Swaps in a minibinder against RsbW

The target is the serine-protein kinase RsbW from Sporomusa.

Target sequence: MVKKQMILKNNLDELEKLSANLEEFFEENDIAPKILFQVNLVLDELVTNIISYAYPDGLVHEMLIEISFADSTINLTVSDDGVAFDPTTIPEPDLNQSAEERELGGLGIYFVRQNMDCMEYQRLDGRNILFLQKVVGS

Starting binder sequence: MIKDYTLELEVVVDGEEITLIAELTIDVDKEEGIAKVNAEIAGNDKFKVIVRMALYEKETNTVSIQARVMKDGKSFLILEEGIKLQ

Co-folded model of the target and the binder:
């Protein structure tokens, strides 16, 4: 098992740091670039949602992201101390809905669900903790 | 190889549908398997696009692109597009 922890501030400039760390982790562990692409999309969306909505006070906060790889499986943990929000409760987009209805938040979590095999949420001790898993094969 | 592409993006802003035109320049190095993508929103100063990641898939000769659309300096939406090269 190999793992990497990243601490990101709640601003969009930190997304470059996230992507760079993911690229390094995937290269060091010989994980396919397609999987990097998929995981980057997932984390980009999750982190952007935290930056946008978790901290209405407008102050600087930190998120903790952990990635691990073992047994052909990537495990992700995304944690923040912002307002409680369980992204697993967001319904799948209805493709018959108008563009206006889809804008209300259905498409971002749709990408997460399409690219991850497992997503579990808990709220513990004032923190949102999201666990994600992707089985990548050989 | 460098090639230009245009994408029409329909978004809803304040309850109104608008069409954004994204102009892309895609440069693929097939020997190294690397794609470099630059993108701009044409004709609308309120929006910008940032390419977050690009992936060249040689099996399908396709470049997949993750792009974040910004409105007034804030994240507005993220999109993923696949572009088949000729």
């Amino acid at each position: 098992m190999v793992k990497k922890q990243m601490i990101l501030k709640n601003n969009l400039d930190e997304l470059e740091k996230l992507s760079a760390n993911l690229e390094e982790f995937f290269e060091e562990n010989d994980i396919a670039p397609k999987i990097l692409f998929q995981v980057n999309l997932v984390l980009d969306e999750l982190v952007t949602n935290i930056i946008s909505y978790a901290y209405p006070d407008g102050l600087v906060h930190e998120m903790l992201i952990e990635i691990s790889f073992a047994d052909s499986t990537i495990n992700l943990t995304v944690s923040d101390d912002g307002v409680a929000f369980d992204p697993t409760t967001i319904p799948e987009p209805d493709l018959n809905q108008s563009a206006e209805e889809r804008e209300l938040g259905g498409l971002g979590i749709y990408f997460v669900r399409q690219n991850m095999d497992c997503m579990e949420y808990q709220r513990l001790d004032g923190r949102n903790i999201l666990f994600l898993q992707k089985v990548v094969g050989s | 190889m460098i090639k230009d592409y245009t994408l029409e993006l329909e978004v809803v802003v304040d309850g109104e549908e608008i069409t954004l035109i994204a102009e892309l320049t895609i440069d693929v190095d097939k020997e190294e398997g690397i794609a470099k993508v630059n993108a701009e929103i044409a004709g609308n100063d309120k929006f910008k696009v940032i390419v977050r990641m690009a992936l060249y898939e040689k099996e399908t000769n396709t470049v997949s692109i993750q792009a974040r659309v910004m409105k007034d300096g804030k994240s507005f939406l993220i999109l993923e597009e696949g572009i088949k090269l000729q």

All structures here are predictions, and every verdict on binding is computed from their interfaces rather than measured.

1. Problem: How does L55F+E57L, on the binder's fifth strand, compare with the starting design, our first reference? Solution: Predicted affinity falls sharply, and the reference stays. Binder Leu55 lay against target Pro33, Lys34 and Phe37, while Glu57 only grazed Lys34. A bulky ring may crowd that patch, but the new design cannot be placed reliably enough to tell.

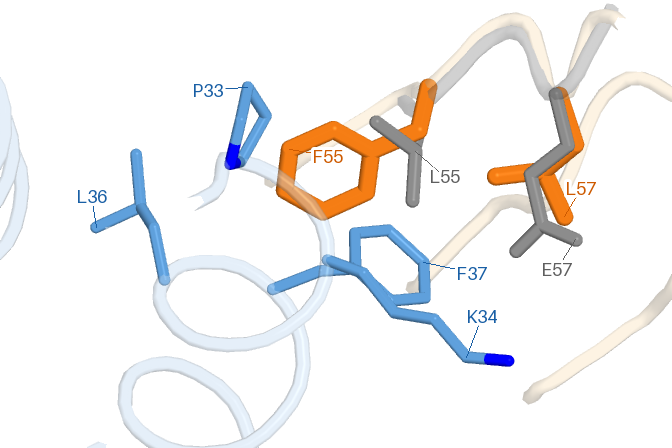
L55F+E57L laid onto the earlier pose near target Pro33, Lys34 and Phe37, with old side chains gray, new ones orange and target residues blue. These views use one predicted model apiece and draw its polar contacts as dashes; the discussion ignores those that don't recur across predictions.

2. Problem: What does R52K+L55R+E57D do on the same strand? Solution: It brings a large fall in predicted affinity and is dropped. Binder Arg52 formed salt bridges with target Glu16 and Asp44 and hydrogen bonds with Ser19 and the Leu15 backbone. Lysine offers fewer donors, and arginine at 55 puts positive charge near target Lys34. Either could matter, but no dependable pose emerges.

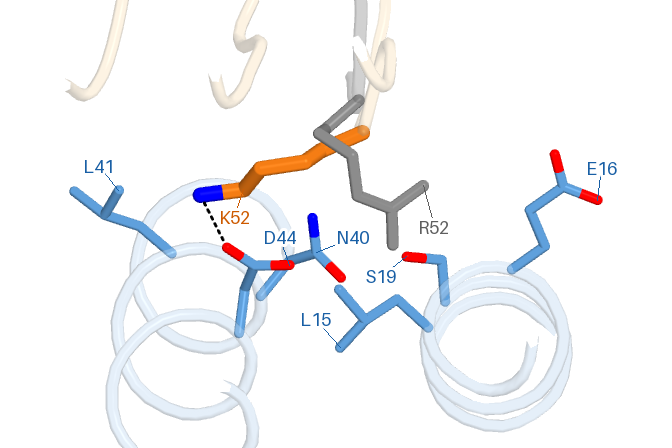
R52K near target Leu15, Glu16, Ser19 and Asp44.

3. Problem: How does E17S+E57Y+Q66R fare? Solution: Predicted affinity falls steeply, leaving the reference unchanged. Binder Gln66, on strand six, touched target Phe37 and Leu41 and hydrogen-bonded to Asn40 and the Phe37 backbone, whereas Glu17 and Glu57 made little or no contact. Arginine may fit poorly in the glutamine's place, though the new binding position is uncertain.

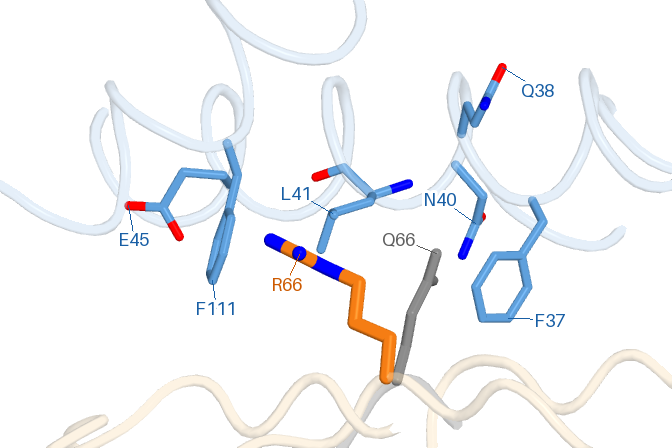
Q66R laid onto the earlier pose near target Phe37, Asn40 and Leu41.

4. Problem: What follows from R52M+S75L? Solution: Predicted affinity falls, and neither swap is kept. Methionine cannot form the salt bridges of binder Arg52, and Ser75, on strand seven, only brushed target Leu12 and Thr48. Losing the charge without compensation is a plausible cause, but there is no trustworthy pose to check.

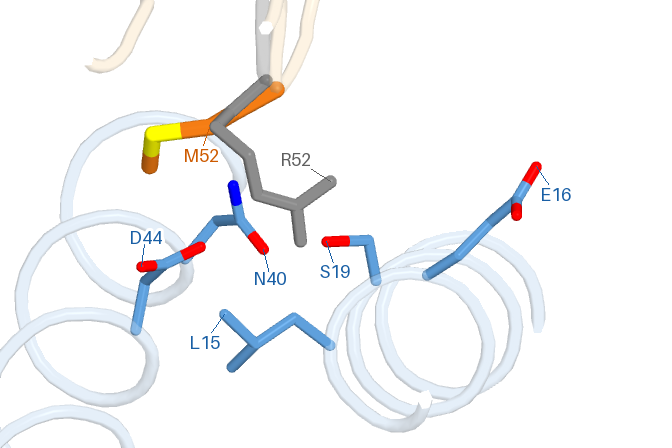
R52M near target Glu16, Ser19 and Asp44.

5. Problem: What is the effect of A54L+L55M+S75A? Solution: A large fall in predicted affinity leaves the starting design as the reference. Binder Ala54 and Ser75 were marginal to the interface, so suspicion rests on replacing branched Leu55 with flexible methionine beside target Phe37. The model cannot settle on a placement, so this remains an inference.

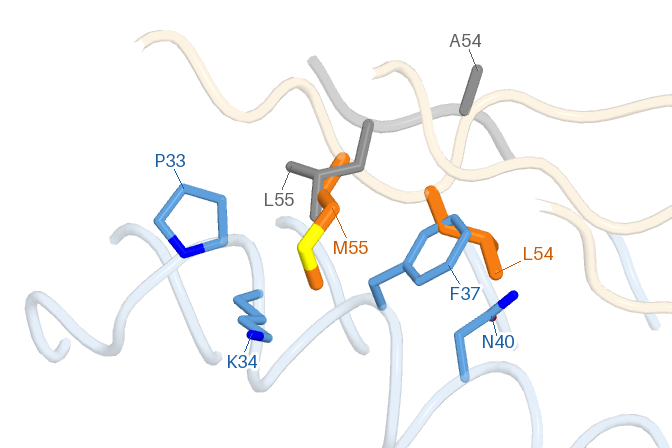
L55M+A54L laid onto the earlier pose near target Pro33, Lys34 and Phe37.

6. Problem: How does V12N+R52K+E80V compare? Solution: Predicted affinity rises, and this design becomes the reference. Binder Asn12, on strand one, gives up valine's contacts with target Ala99 and Glu100, Lys52 keeps only the Glu16 salt bridge, and Val80 leaves Phe37. The binder shifts, bringing its Leu79 against Phe37. Trading a glutamate for a leucine beside that ring may help, but the many lost contacts leave the gain largely unexplained.

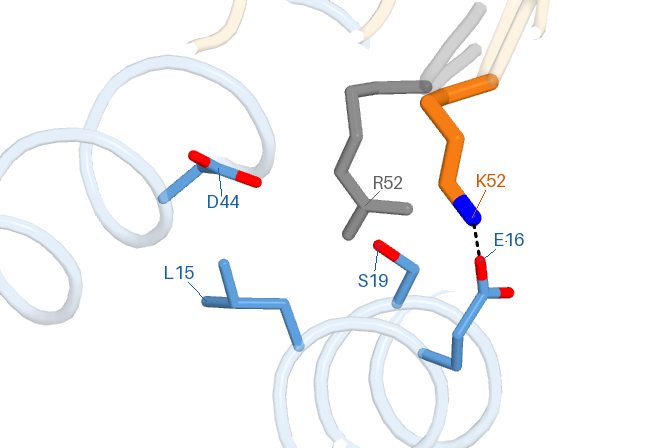
R52K near target Leu15, Glu16, Ser19 and Asp44.

7. Problem: What happens with L55F+Q66M? Solution: Predicted affinity falls a long way, so both swaps are discarded. Binder Phe55 touches the same residues as leucine did. Met66 still meets target Phe37, Asn40 and Leu41 but loses glutamine's hydrogen bonds, and binder Glu57 loses a salt bridge to target Lys34. New salt bridges from binder Lys52 and Arg68 apparently cannot compensate.

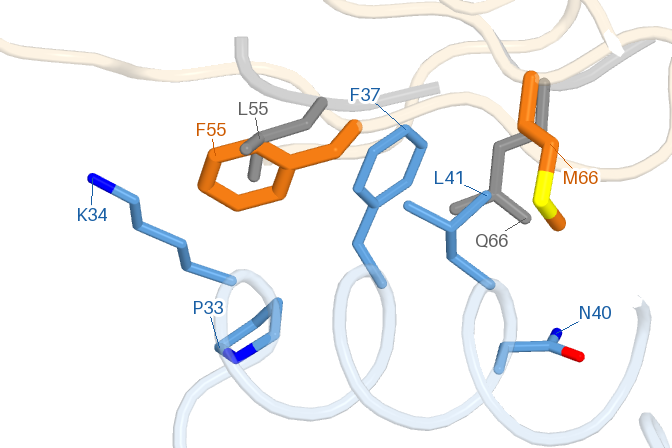
Q66M+L55F near target Pro33, Lys34, Phe37, Asn40 and Leu41.

8. Problem: Where does K52R+M53G, on strand five, lead? Solution: It leads to a rise in predicted affinity and a new reference. Binder Arg52 reaches target Leu15, Ser19 and Asp44 in place of Glu16, and its backbone hydrogen-bonds to Asn40. Gly53 gives up methionine's packing against target Glu23, Leu36, Phe37 and Asn40, and the pose moves. Arginine's wider network may outweigh that loss, though the swaps are not separated.

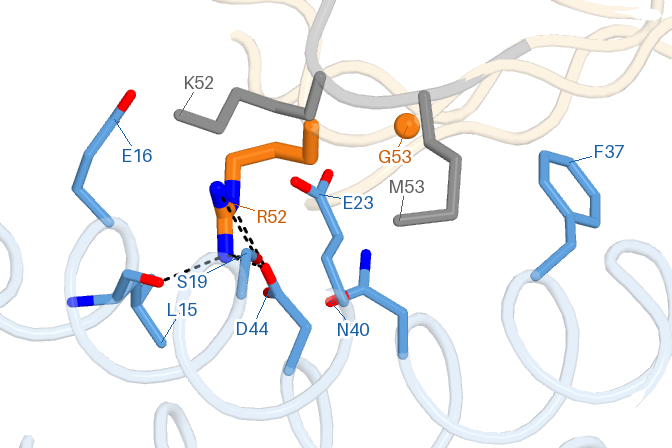
K52R+M53G near target Leu15, Ser19, Glu23, Phe37, Asn40 and Asp44.

9. Problem: What does N12M+V13Y+S75N change? Solution: Predicted affinity holds about level, and the reference stays. Binder Tyr13 gains a backbone hydrogen bond to target Glu103, while positions 12 and 75 only skim the target before and after. These positions seem too peripheral to add much.

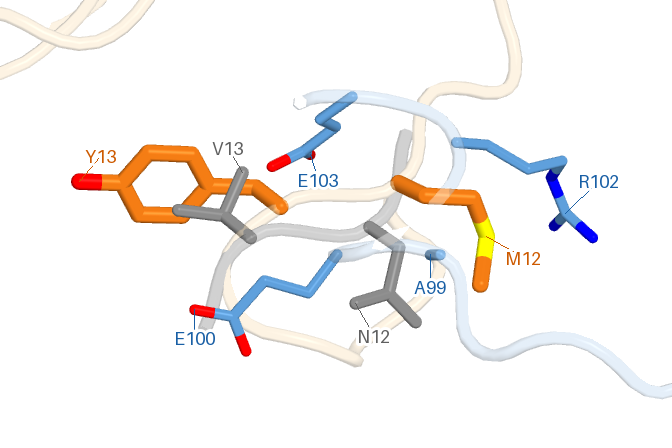
N12M+V13Y near target Ala99, Glu100 and Glu103.

10. Problem: How does S64N+R68S+F76M perform? Solution: Predicted affinity falls heavily, and the design is set aside. On strand six, binder Ser64 touched target Phe37, and Arg68 paired with Asp44 and hydrogen-bonded to Thr48. Phe76 had no lasting contact. Short, neutral serine cannot replace that salt bridge, a likely cost, although the new pose is too uncertain to confirm it.

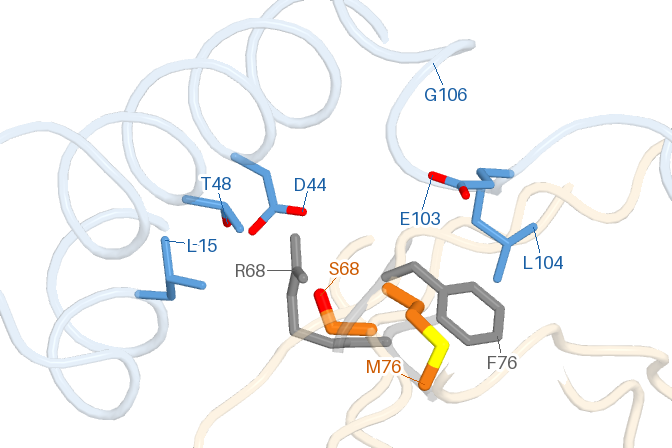
R68S+F76M near target Asp44, Thr48 and Glu103.

11. Problem: What comes of L77R+L79M on strand seven? Solution: Predicted affinity falls, so both leucines stay. Binder Arg77 trades packing against target Leu41 for a salt bridge with Glu45, and Met79 moves from Phe37 to Leu41. Binder Gln66 also loses its hydrogen bond to target Asn40. Nonpolar cover here may be worth more than another charge pair.

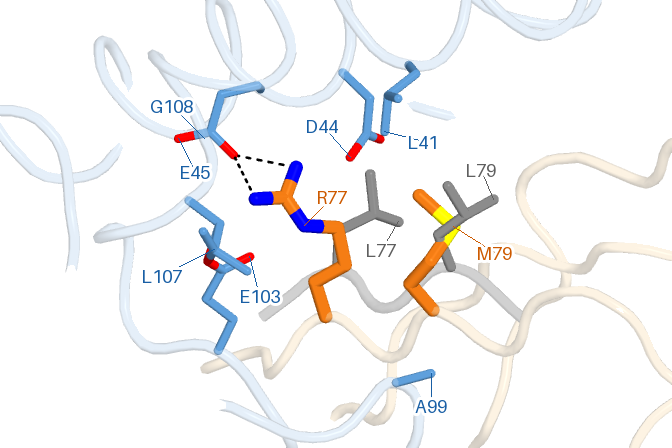
L77R+L79M near target Leu41, Asp44 and Glu45.

12. Problem: What is the result of L55M+Q66R? Solution: The fall in predicted affinity is large, and the reference stands. Binder Met55 loses touch with target Pro33. Arg66 gains a salt bridge to target Asp44 but forfeits glutamine's hydrogen bonds to Asn40 and the Phe37 backbone. Binder Arg52 and Arg68 already serve Asp44, so a third arginine may add more crowding than attraction.

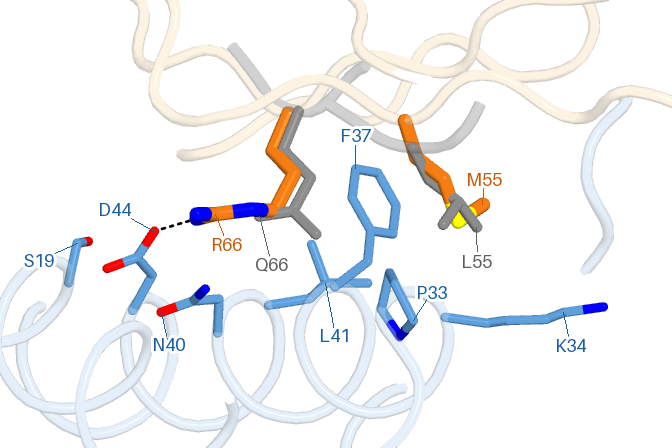
Q66R+L55M near target Pro33, Phe37, Asn40 and Asp44.

13. Problem: How does R52E+Q66R fare? Solution: Predicted affinity falls far below the reference, and neither swap is kept. Binder Glu52 loses arginine's network and puts negative charge near target Asp44, probably repelling it. Arg66 pairs with Asp44 and hydrogen-bonds to target Ser19 and Asn40, but binder Arg68 loses its own Asp44 salt bridge.

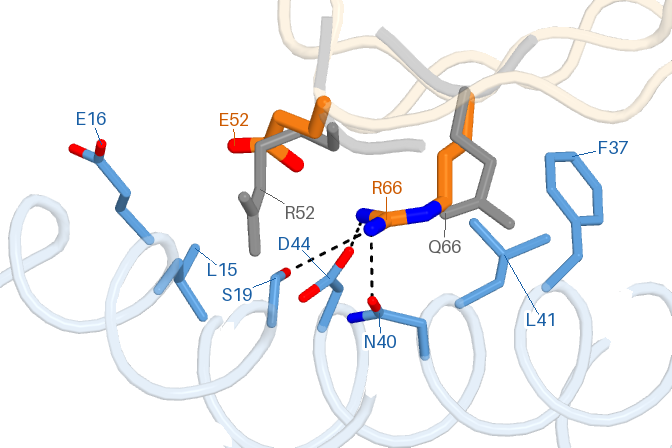
Q66R+R52E near target Ser19, Phe37, Asn40 and Asp44.

14. Problem: What does G33S+G53M do? Solution: Predicted affinity rises, and both swaps enter the reference. Binder Met53 again covers target Glu23, Leu36, Phe37 and Asn40, a surface glycine could hardly reach. On strand three, binder Ser33 only grazes target Pro33, but its neighbor Glu32 now touches Pro33 and Lys34 and hydrogen-bonds to the Lys34 backbone. Either area could supply the gain.

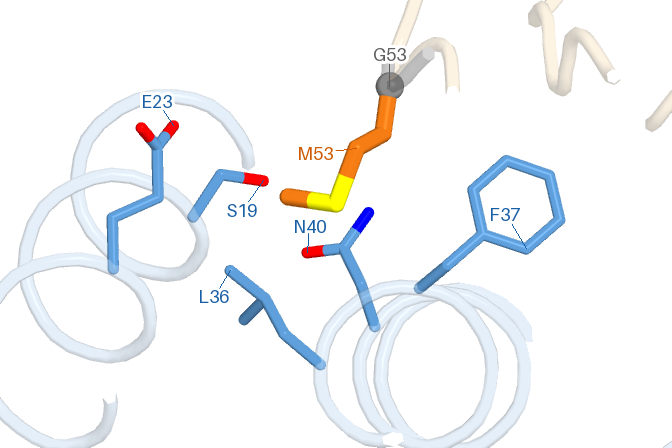
G53M near target Glu23, Leu36, Phe37 and Asn40.

15. Problem: How does A54V+E57K+S64L compare? Solution: Predicted affinity barely moves, so the reference is retained. Binder Val54 and Leu64 meet target Phe37 much as their predecessors did, while Lys57 gives up glutamate's salt bridge to Lys34. Binder Arg52 releases target Leu15 and Ser19, perhaps offset by new nonpolar contacts from binder Ile50, Val51 and Met70 to target Leu12 and Leu15.

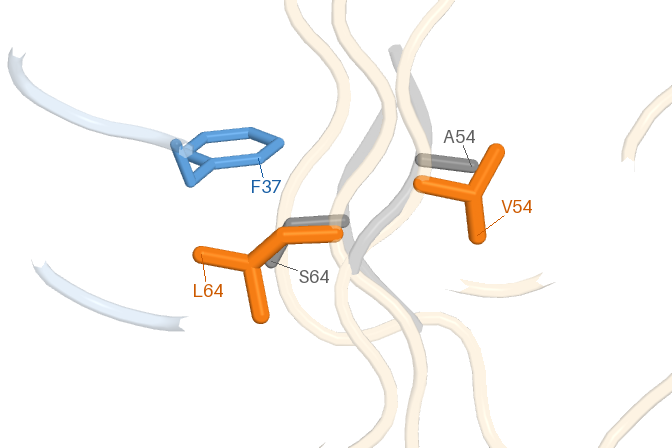
S64L+A54V near target Phe37.

16. Problem: What is the effect of N12E+M70E? Solution: Predicted affinity is essentially unchanged, and the swaps are not kept. Neither binder position had a steady contact, and the only one they add is a glancing touch from Glu70 to target Leu12. The new charges probably stay in solvent.

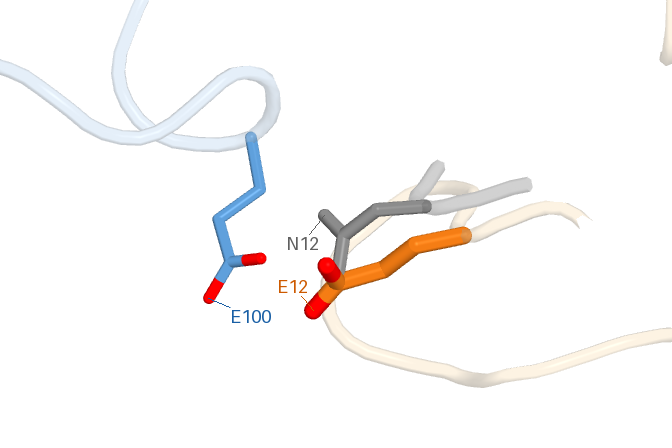
N12E near target Glu100.

17. Problem: What happens with R52I+Q66W+R68K? Solution: Predicted affinity stays about the same, and so the reference remains. The pose shifts, and binder Ile52 loses all of arginine's contacts. Trp66 spreads across target Phe37, Asn40, Leu41 and Asp44 while keeping the Phe37 backbone hydrogen bond. Lys68 preserves the bonds to target Asp44, Glu45 and Thr48 and also touches Leu15. The added packing may compensate, so Arg52 is not indispensable.

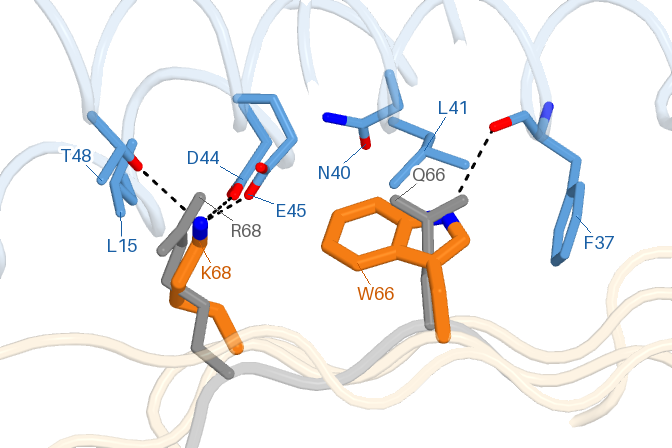
Q66W+R68K near target Phe37, Leu41, Asp44, Glu45 and Thr48.

18. Problem: What does A54F+L77M bring? Solution: There is no clear change in predicted affinity, and neither swap is adopted. Binder Phe54 finds no steady partner, while Met77 keeps target Leu41 and exchanges Phe111 for Asp44. Binder Arg52 again lets go of target Leu15 and Ser19 as Ile50, Val51 and Ser75 settle against target Leu12 and Leu15, apparently an even trade.

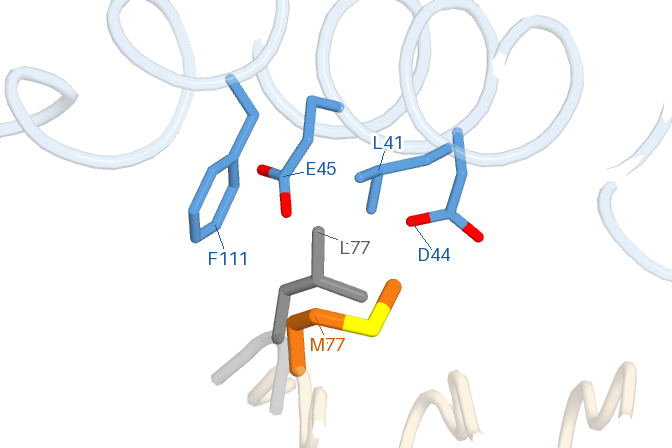
L77M near target Leu41, Asp44 and Phe111.

The best design overall is design 14, with a confidently modelled interface and predicted affinity far above the start. With positions 52 and 53 back to their original residues, it differs only by V12N+G33S+E80V. None of these makes a firm contact, so they may work by changing how their neighbors sit.

Final binder sequence: MIKDYTLELEVNVDGEEITLIAELTIDVDKEESIAKVNAEIAGNDKFKVIVRMALYEKETNTVSIQARVMKDGKSFLILVEGIKLQ

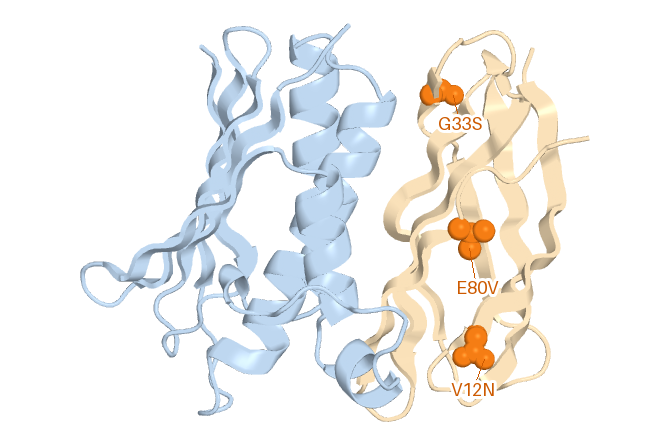
The final complex, with the target pale blue, the binder pale orange and side chains that differ from the start as orange spheres.

The predictions favor a binder that lays its strands across the target's helices and surrounds Phe37 with mostly nonpolar side chains: Met53, Leu55 and Leu79, with Leu77 covering nearby Leu41 and Phe111. Binder Glu32 and Ile34 extend the interface around target Pro33. At position 66 they favor a neutral side chain that both packs and hydrogen-bonds to the Phe37 backbone, meaning glutamine or, in one combination, tryptophan. The target's acidic Glu16, Asp44 and Glu45 call for long, positive side chains: arginine or lysine at 68, and preferably arginine at 52 unless other packing compensates.

The predictions discourage replacing Leu55, or using arginine or methionine at 66, glutamate at 52, serine at 68 or arginine at 77. Each of these appears only alongside other swaps, so its own cost is inferred.